# A nanobody against the ribonuclease VapC

The target was the ribonuclease VapC from Actinomycetota, possibly a single domain of it: MGAVALDASVLIGLLGAGDAHHSRAITELRARAAREDRLLLVASAYAEVLVGPMRRGHEGIVDGFVRDSRTEVVPVDAELARSAARLRARHRSLRLPDALVLACAHRHEAELLTFDDRLRRIARECRA

The starting binder was a nanobody of 122 residues: QVQLQESGGGLVQAGGSLRLSCAASGTTSGFYRAGWYRQAPGKEREFVATIFGQIFPRYADSVKGRFTISRDNAKNTVYLQMNSLKPEDTAVYYCAVASYYSWYGADYFDYWGQGTQVTVSS

This is the structural model for those sequences.
Amino acid sequence: MGAVALDASVLIGLLGAGDAHHSRAITELRARAAREDRLLLVASAYAEVLVGPMRRGHEGIVDGFVRDSRTEVVPVDAELARSAARLRARHRSLRLPDALVLACAHRHEAELLTFDDRLRRIARECRA
Amino acid sequence: QVQLQESGGGLVQAGGSLRLSCAASGTTSGFYRAGWYRQAPGKEREFVATIFGQIFPRYADSVKGRFTISRDNAKNTVYLQMNSLKPEDTAVYYCAVASYYSWYGADYFDYWGQGTQVTVSS
């Protein structure tokens, strides 16, 4: 049993039935759910996932996921923000929303689950 | 408009098994959450199980370990496998689904089936 930090790409894939990553999101999340891993979603990524559904009046699907999966929405406090800023400063290609996700993963010693190849590569570099 | 049709109910002896099915028709937009509820005579409708996507099932304590909810998105169908049935499980079982157009949180359902009777004898 461990912890997994989710980025927006995973949830967007899961929650969009026609999304290119829909089947992959199901497979990856089912594997972690079977291990009983804690699921973490930093508040900035939660906001990012909500935008599309809110434009369509469908935001209840995001909150349904959070409740049914028991995902923890992690607040962005000053300490997490500072960690994200440090990561961004050291990795110019790392955009701040991604840096917040990675900082959340680091704070909780969590696996990063993402469908963004660049973010995954940076995450591996930061662990080494 | 979505229509839900339950099937698979009936009479069964205690200790037996039944599998309920709920076929959804009338839309191609699908649903992100499905559930089963039941109502015994003289009692309020109670939660039995829900499933988010094909991943996160939830169960009432009274059925946990005996009942399994699942769904087949290709058939637009939700199932409830009921094992080790007890007389206390006797009720009308209703399926429900939440569409992508929901305004509410986790326990809201847009559409409900007409119900199927399950009777468990001693």

Residues are numbered sequentially along each chain, without an antibody numbering scheme. All structures and binding effects described here were computed, and none is an experimental observation.

The site was mostly helical. On the target, it included nonpolar residues such as L14, L15, I26, L29, I61 and F65, the charged R30, R67 and D68, and a loop bearing G57 and H58. The nanobody approached it with all three binding loops: CDR1, CDR2 and CDR3.

## I55E and S102A

Binder I55, in CDR2, lay against target I26, L29 and R30, while S102, in CDR3, only grazed target G57 and H58. Replacing them with glutamate and alanine gave a far poorer predicted binder than the starting design. No reliable pose emerged. A charge on a largely nonpolar patch was the likelier cause, although the substitutions were not separated.

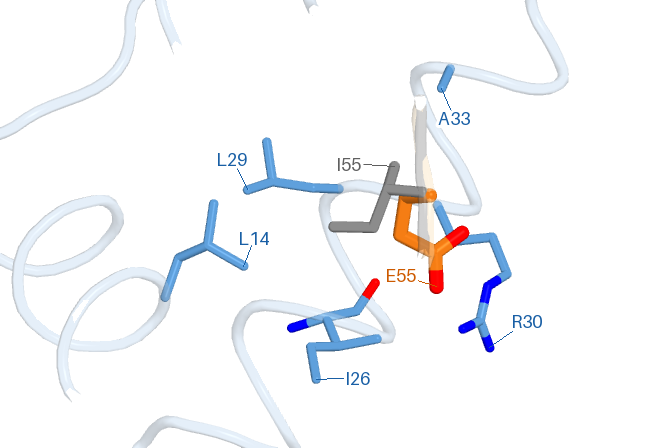
I55E overlaid on the earlier pose near target I26, L29 and R30, with the old side chain gray, the new one orange and target residues blue. Dashes in these pictures mark polar contacts in a single prediction; some don't hold up in repeat predictions, and the text doesn't count them.

## I55Q

Glutamine, polar but uncharged, replaced the same isoleucine beside target I26, L29 and R30. The variant ranked far lower and could not be placed with confidence. Charge alone therefore seemed insufficient to explain the previous result: the patch probably needed the isoleucine's hydrocarbon surface.

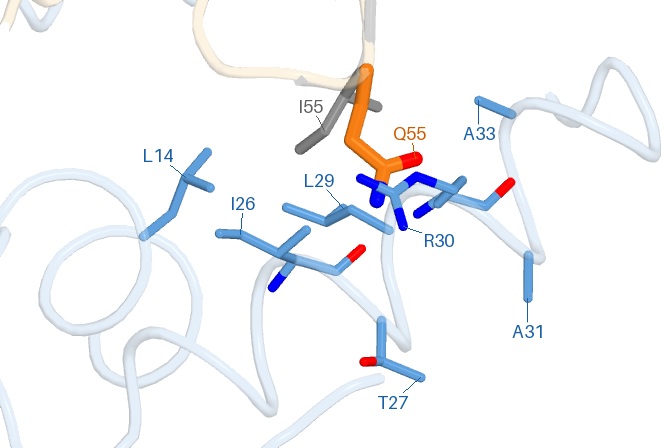
I55Q overlaid on the earlier pose near target I26, L29 and R30.

## R33Q and F56H

Binder R33, in CDR1, made marginal contact with target G64 and D68, and F56, in CDR2, rested on target A33, L39, F65 and S69. Changing them to glutamine and histidine was predicted to be severely damaging. The binding mode became uncertain. Histidine's smaller, polar ring may have suited the hydrophobic surface poorly, but the lost arginine could also have mattered.

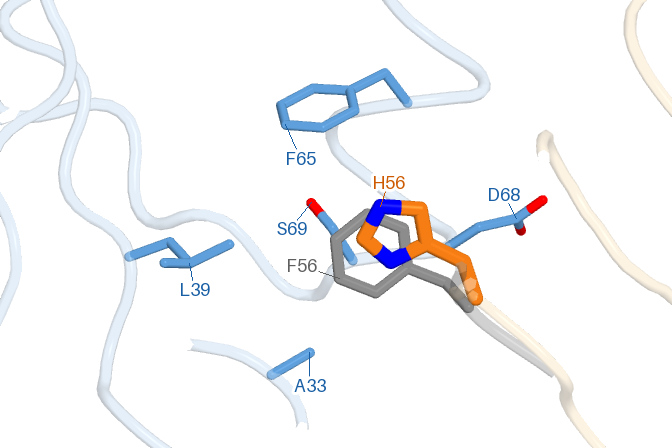
F56H overlaid on the earlier pose among target A33, L39, F65 and S69.

## Q54E and Y104G

In CDR2, Q54 shared a backbone hydrogen bond with target R30; in CDR3, Y104 brushed target G60. The variant with glutamate and glycine at these positions ranked higher and became the best design so far.

E54 formed a salt bridge with target R30, G104 stayed at the fringe, and binder Y100 gained contact with target L15. Pairing an acid with the arginine plausibly explained the gain, though removing the tyrosine may have contributed.

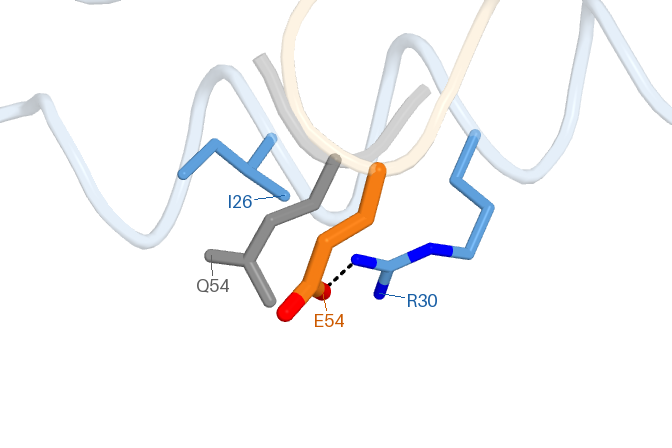
Q54E beside target I26 and R30.

## I55F

Phenylalanine offered a larger hydrophobic group in place of the isoleucine touching target I26, L29 and R30. This was expected to hurt binding greatly, and no dependable pose was found. Taken with the glutamate and glutamine variants, the result suggested that the patch required a compact aliphatic shape as well as nonpolar character.

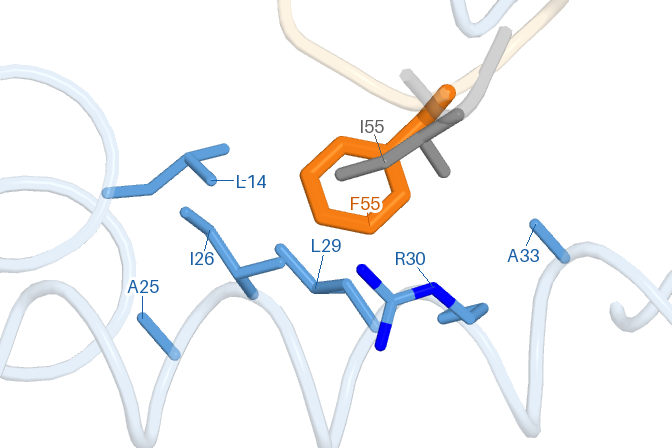
I55F near target L14, I26, L29 and R30.

## Y100P

Binder Y100, in CDR3, contacted target L15, A17, H22 and I61 and shared a backbone hydrogen bond with target H58. With proline there, the design ranked lower. P100 merely skimmed H58, presumably because its small ring could not span the surface that tyrosine had covered.

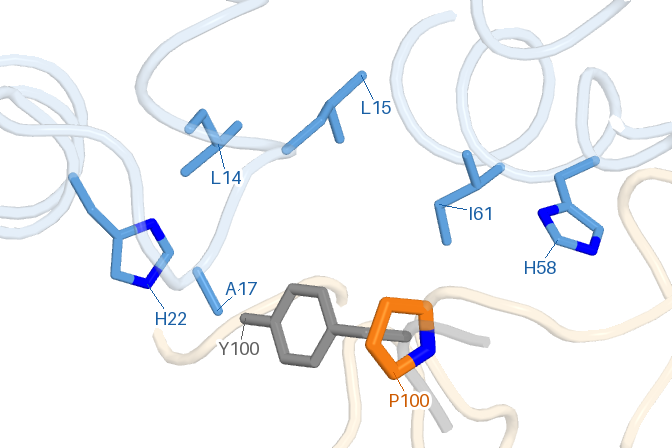
Y100P near target L15, A17, H22, H58 and I61.

## Y100E and G105E

Glutamates replaced both Y100, with its broad contact around target L15 and I61, and G105, a CDR3 residue barely reaching target G60. The pair was predicted to destabilize the complex. E100 kept the backbone hydrogen bond to target H58 but none of the packing, and E105 found no stable partner. Loss of the aromatic ring was again a likely cost.

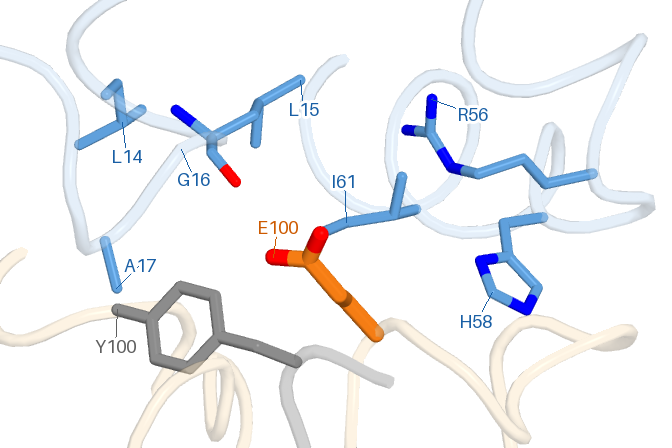
Y100E near target L15, A17, H58 and I61.

## G105E and A106Q

Here G105E, next to target G60, was combined with glutamine in place of A106, which had a backbone hydrogen bond with target R67. The result was a much poorer predicted binder.

Q106 both hydrogen-bonded to R67 and lay against it, E105 had no lasting contact, and binder Y100 lost target A17. These changes did not readily explain so large a drop. The small original residues may have allowed a loop shape that bulkier ones disturbed.

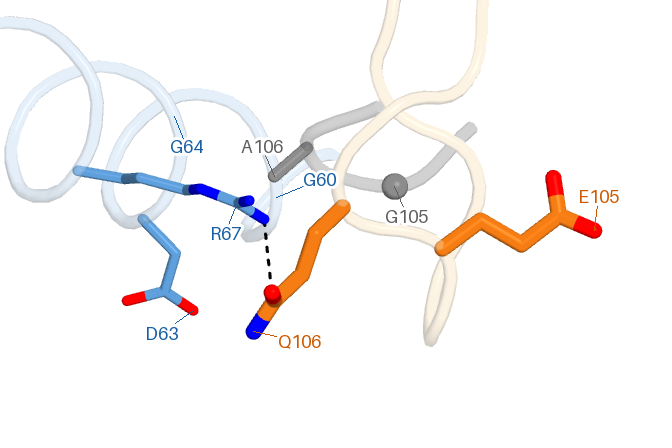
G105E and A106Q near target G60, D63, G64 and R67.

## Y100P and D107N

Proline again replaced the tyrosine covering target L15, A17, H22 and I61, while asparagine replaced D107, the CDR3 salt-bridge partner of target R67. This variant ranked below the best design so far.

P100 engaged only target H58, and N107 scarcely reached R67. Binder F52 gained contact with target I61, and E54 a backbone hydrogen bond with target R30, apparently without compensating. Because Y100P had ranked lower alone, the cost of neutralizing D107 remained unclear.

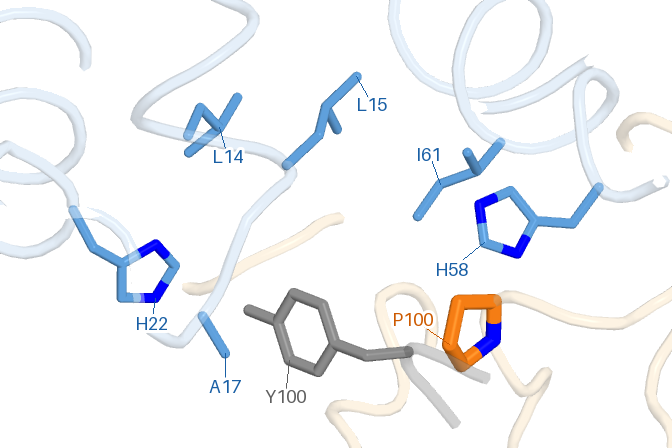
Y100P, from the variant with D107N, near target L15, H22, H58 and I61.

## R33H and R58Y

In the best design so far, binder R33 and R58 (CDR2) each formed a salt bridge with target D68 while lying near the like-charged target R67. Exchanging them for histidine and tyrosine was predicted to be highly damaging. The complex had no trustworthy pose. Pairing with D68 probably outweighed any repulsion from R67, though neither arginine was tested alone.

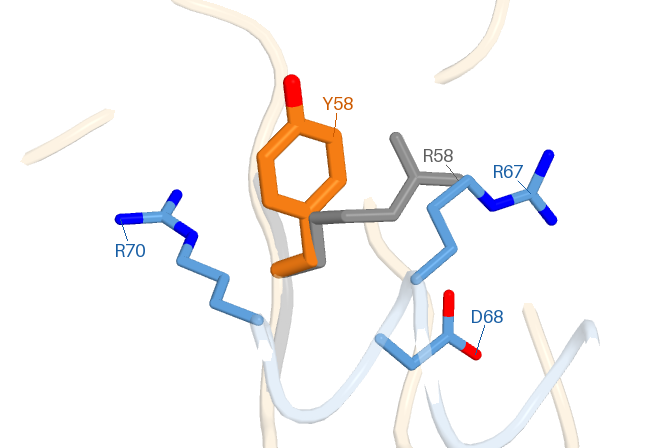
R58Y overlaid on the earlier pose near target R67, D68 and R70.

## R33K and I55Q

Lysine preserved the charge of binder R33 opposite target D68, and glutamine replaced I55 at target I26, L29 and R30. The variant ranked far lower, without a convincing pose. I55Q had done the same alone, so little could be learned about the lysine.

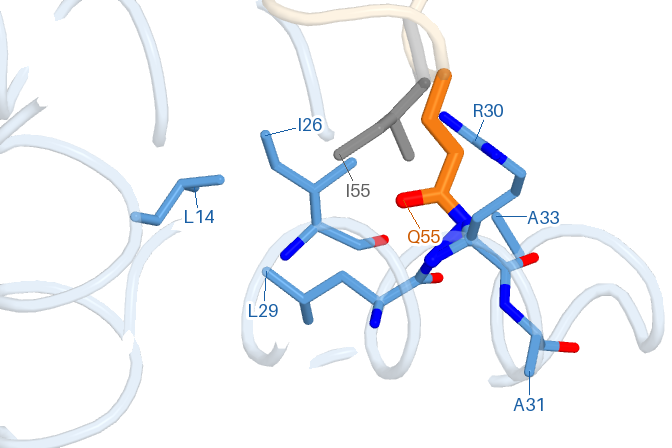
I55Q, from the variant with R33K, near target I26, L29 and R30.

## Y32F

This CDR1 substitution removed the hydroxyl from a tyrosine resting on target I61. It was expected to hurt binding. F32 still touched I61, but the neighboring binder R33 lost its salt bridge with target D68. The hydroxyl may have helped position the loop, although the contacts did not show how.

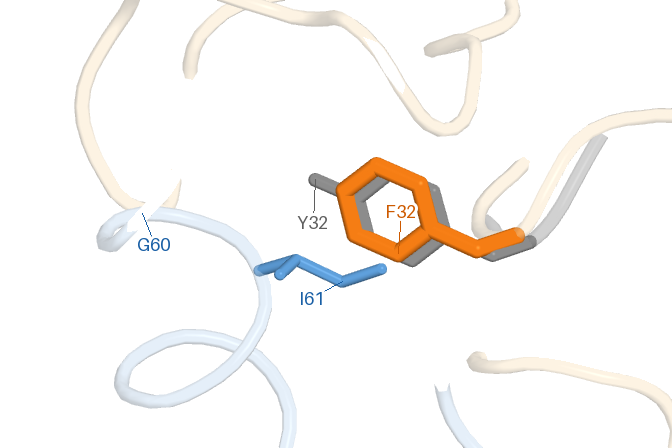
Y32F beside target G60 and I61.

## F52Y and W103V

Binder F52, in CDR2, sat against target L15, G64, F65 and D68, whereas W103, in CDR3, lightly touched target R56 and G57. Tyrosine and valine in their places were predicted to stabilize the complex, and both were carried forward.

Y52 retained the ring's contacts and added a hydrogen bond to the backbone of target I61. V103 remained peripheral. Adding a polar anchor without sacrificing packing was a plausible benefit, but the credit could not be divided between the substitutions.

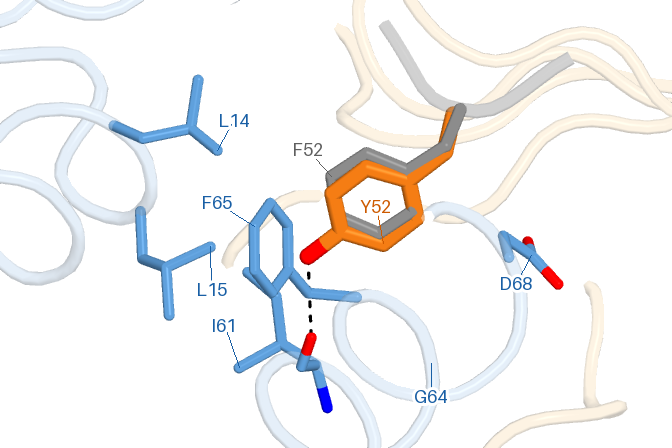
F52Y among target L15, I61, G64, F65 and D68.

## G53L

Leucine replaced G53, a CDR2 residue with no persistent target contact. The substitution was predicted to be advantageous and joined the best design so far. L53 reached target L14, and covering this nonpolar side chain apparently outweighed two losses: binder I55's contact with target L29 and a hydrogen bond between binder Y100 and target H22.

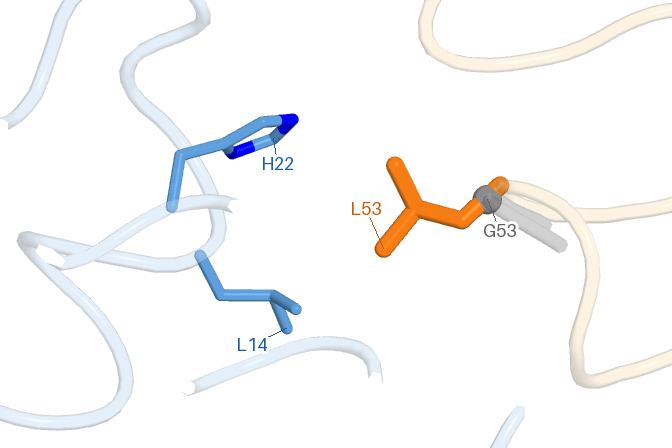
G53L near target L14 and H22.

## R58K and Y100P

Binder R58, which lay against target D68 and paired with its charge, became lysine; Y100, spread over target L15, A17, H22 and I61, became proline. The combination ranked lower. K58 kept the salt bridge but lost the packing, P100 only brushed target H58 and I61, and binder I55 regained target L29. The proline could have accounted for the decline, leaving the lysine's effect unresolved.

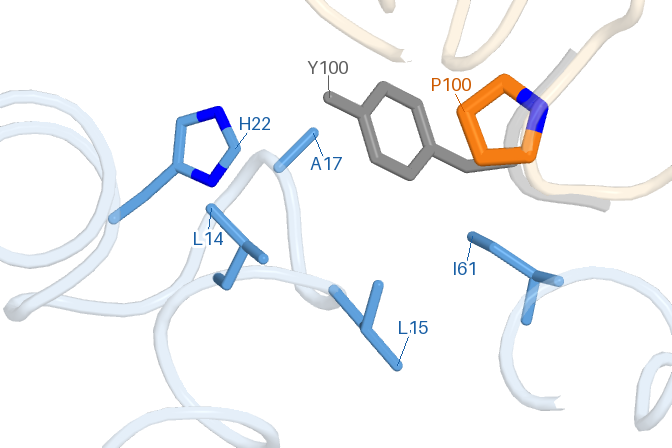
Y100P, from the variant with R58K, near target L15, A17, H22 and I61.

## Y52D and D107Q

Aspartate replaced Y52, which contacted target L15, G64, F65 and D68 and hydrogen-bonded to target I61. Glutamine replaced D107, the partner of target R67. The pair was predicted to destabilize the complex severely, and no credible pose remained. Losing the ring, placing an acid near D68 and removing a salt bridge could each have contributed.

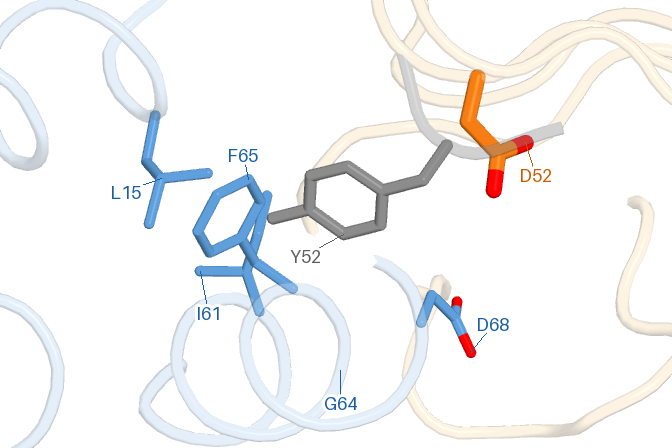
Y52D overlaid on the earlier pose among target L15, I61, G64, F65 and D68.

## The final design

The best design overall carried F52Y, G53L, Q54E, W103V and Y104G: QVQLQESGGGLVQAGGSLRLSCAASGTTSGFYRAGWYRQAPGKEREFVATIYLEIFPRYADSVKGRFTISRDNAKNTVYLQMNSLKPEDTAVYYCAVASYYSVGGADYFDYWGQGTQVTVSS

It was a far better predicted binder than the starting nanobody, and its interface was modelled with confidence.

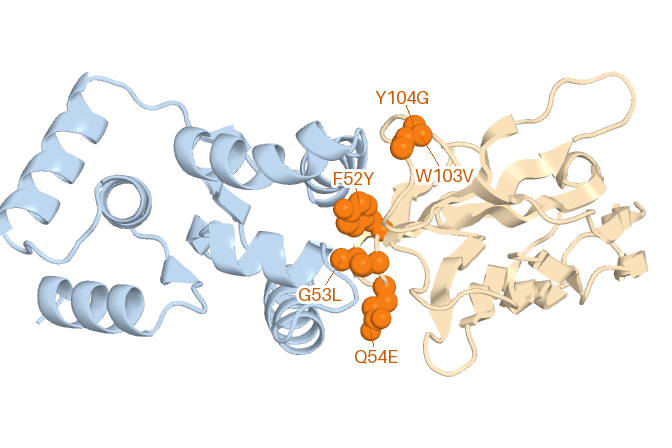
The final complex, with the target pale blue, the binder pale orange and side chains differing from the start as orange spheres.

## What the target asked of a binder

The predictions favored a closely fitted, mostly nonpolar CDR2: tyrosine at 52 against target L15 and F65, leucine at 53 on target L14, isoleucine at 55 against target I26 and R30, and phenylalanine at 56 by target L39 and F65. Outside that loop, they favored tyrosine at 100 across target L15, A17, H22 and I61, and tyrosine over phenylalanine at 32.

Complementary charges accompanied this packing: binder E54 with target R30, binder D107 with target R67, and binder R33 and R58 with target D68. Evidence for these pairs, and for F56 and Y52, came from combined substitutions and was less direct.

The clearest changes to avoid were polar or aromatic replacements for I55 and loss of the aromatic ring at 100. The predictions also argued against removing both arginines or enlarging 105 and 106 together, whereas the peripheral positions 103 and 104 accommodated smaller residues.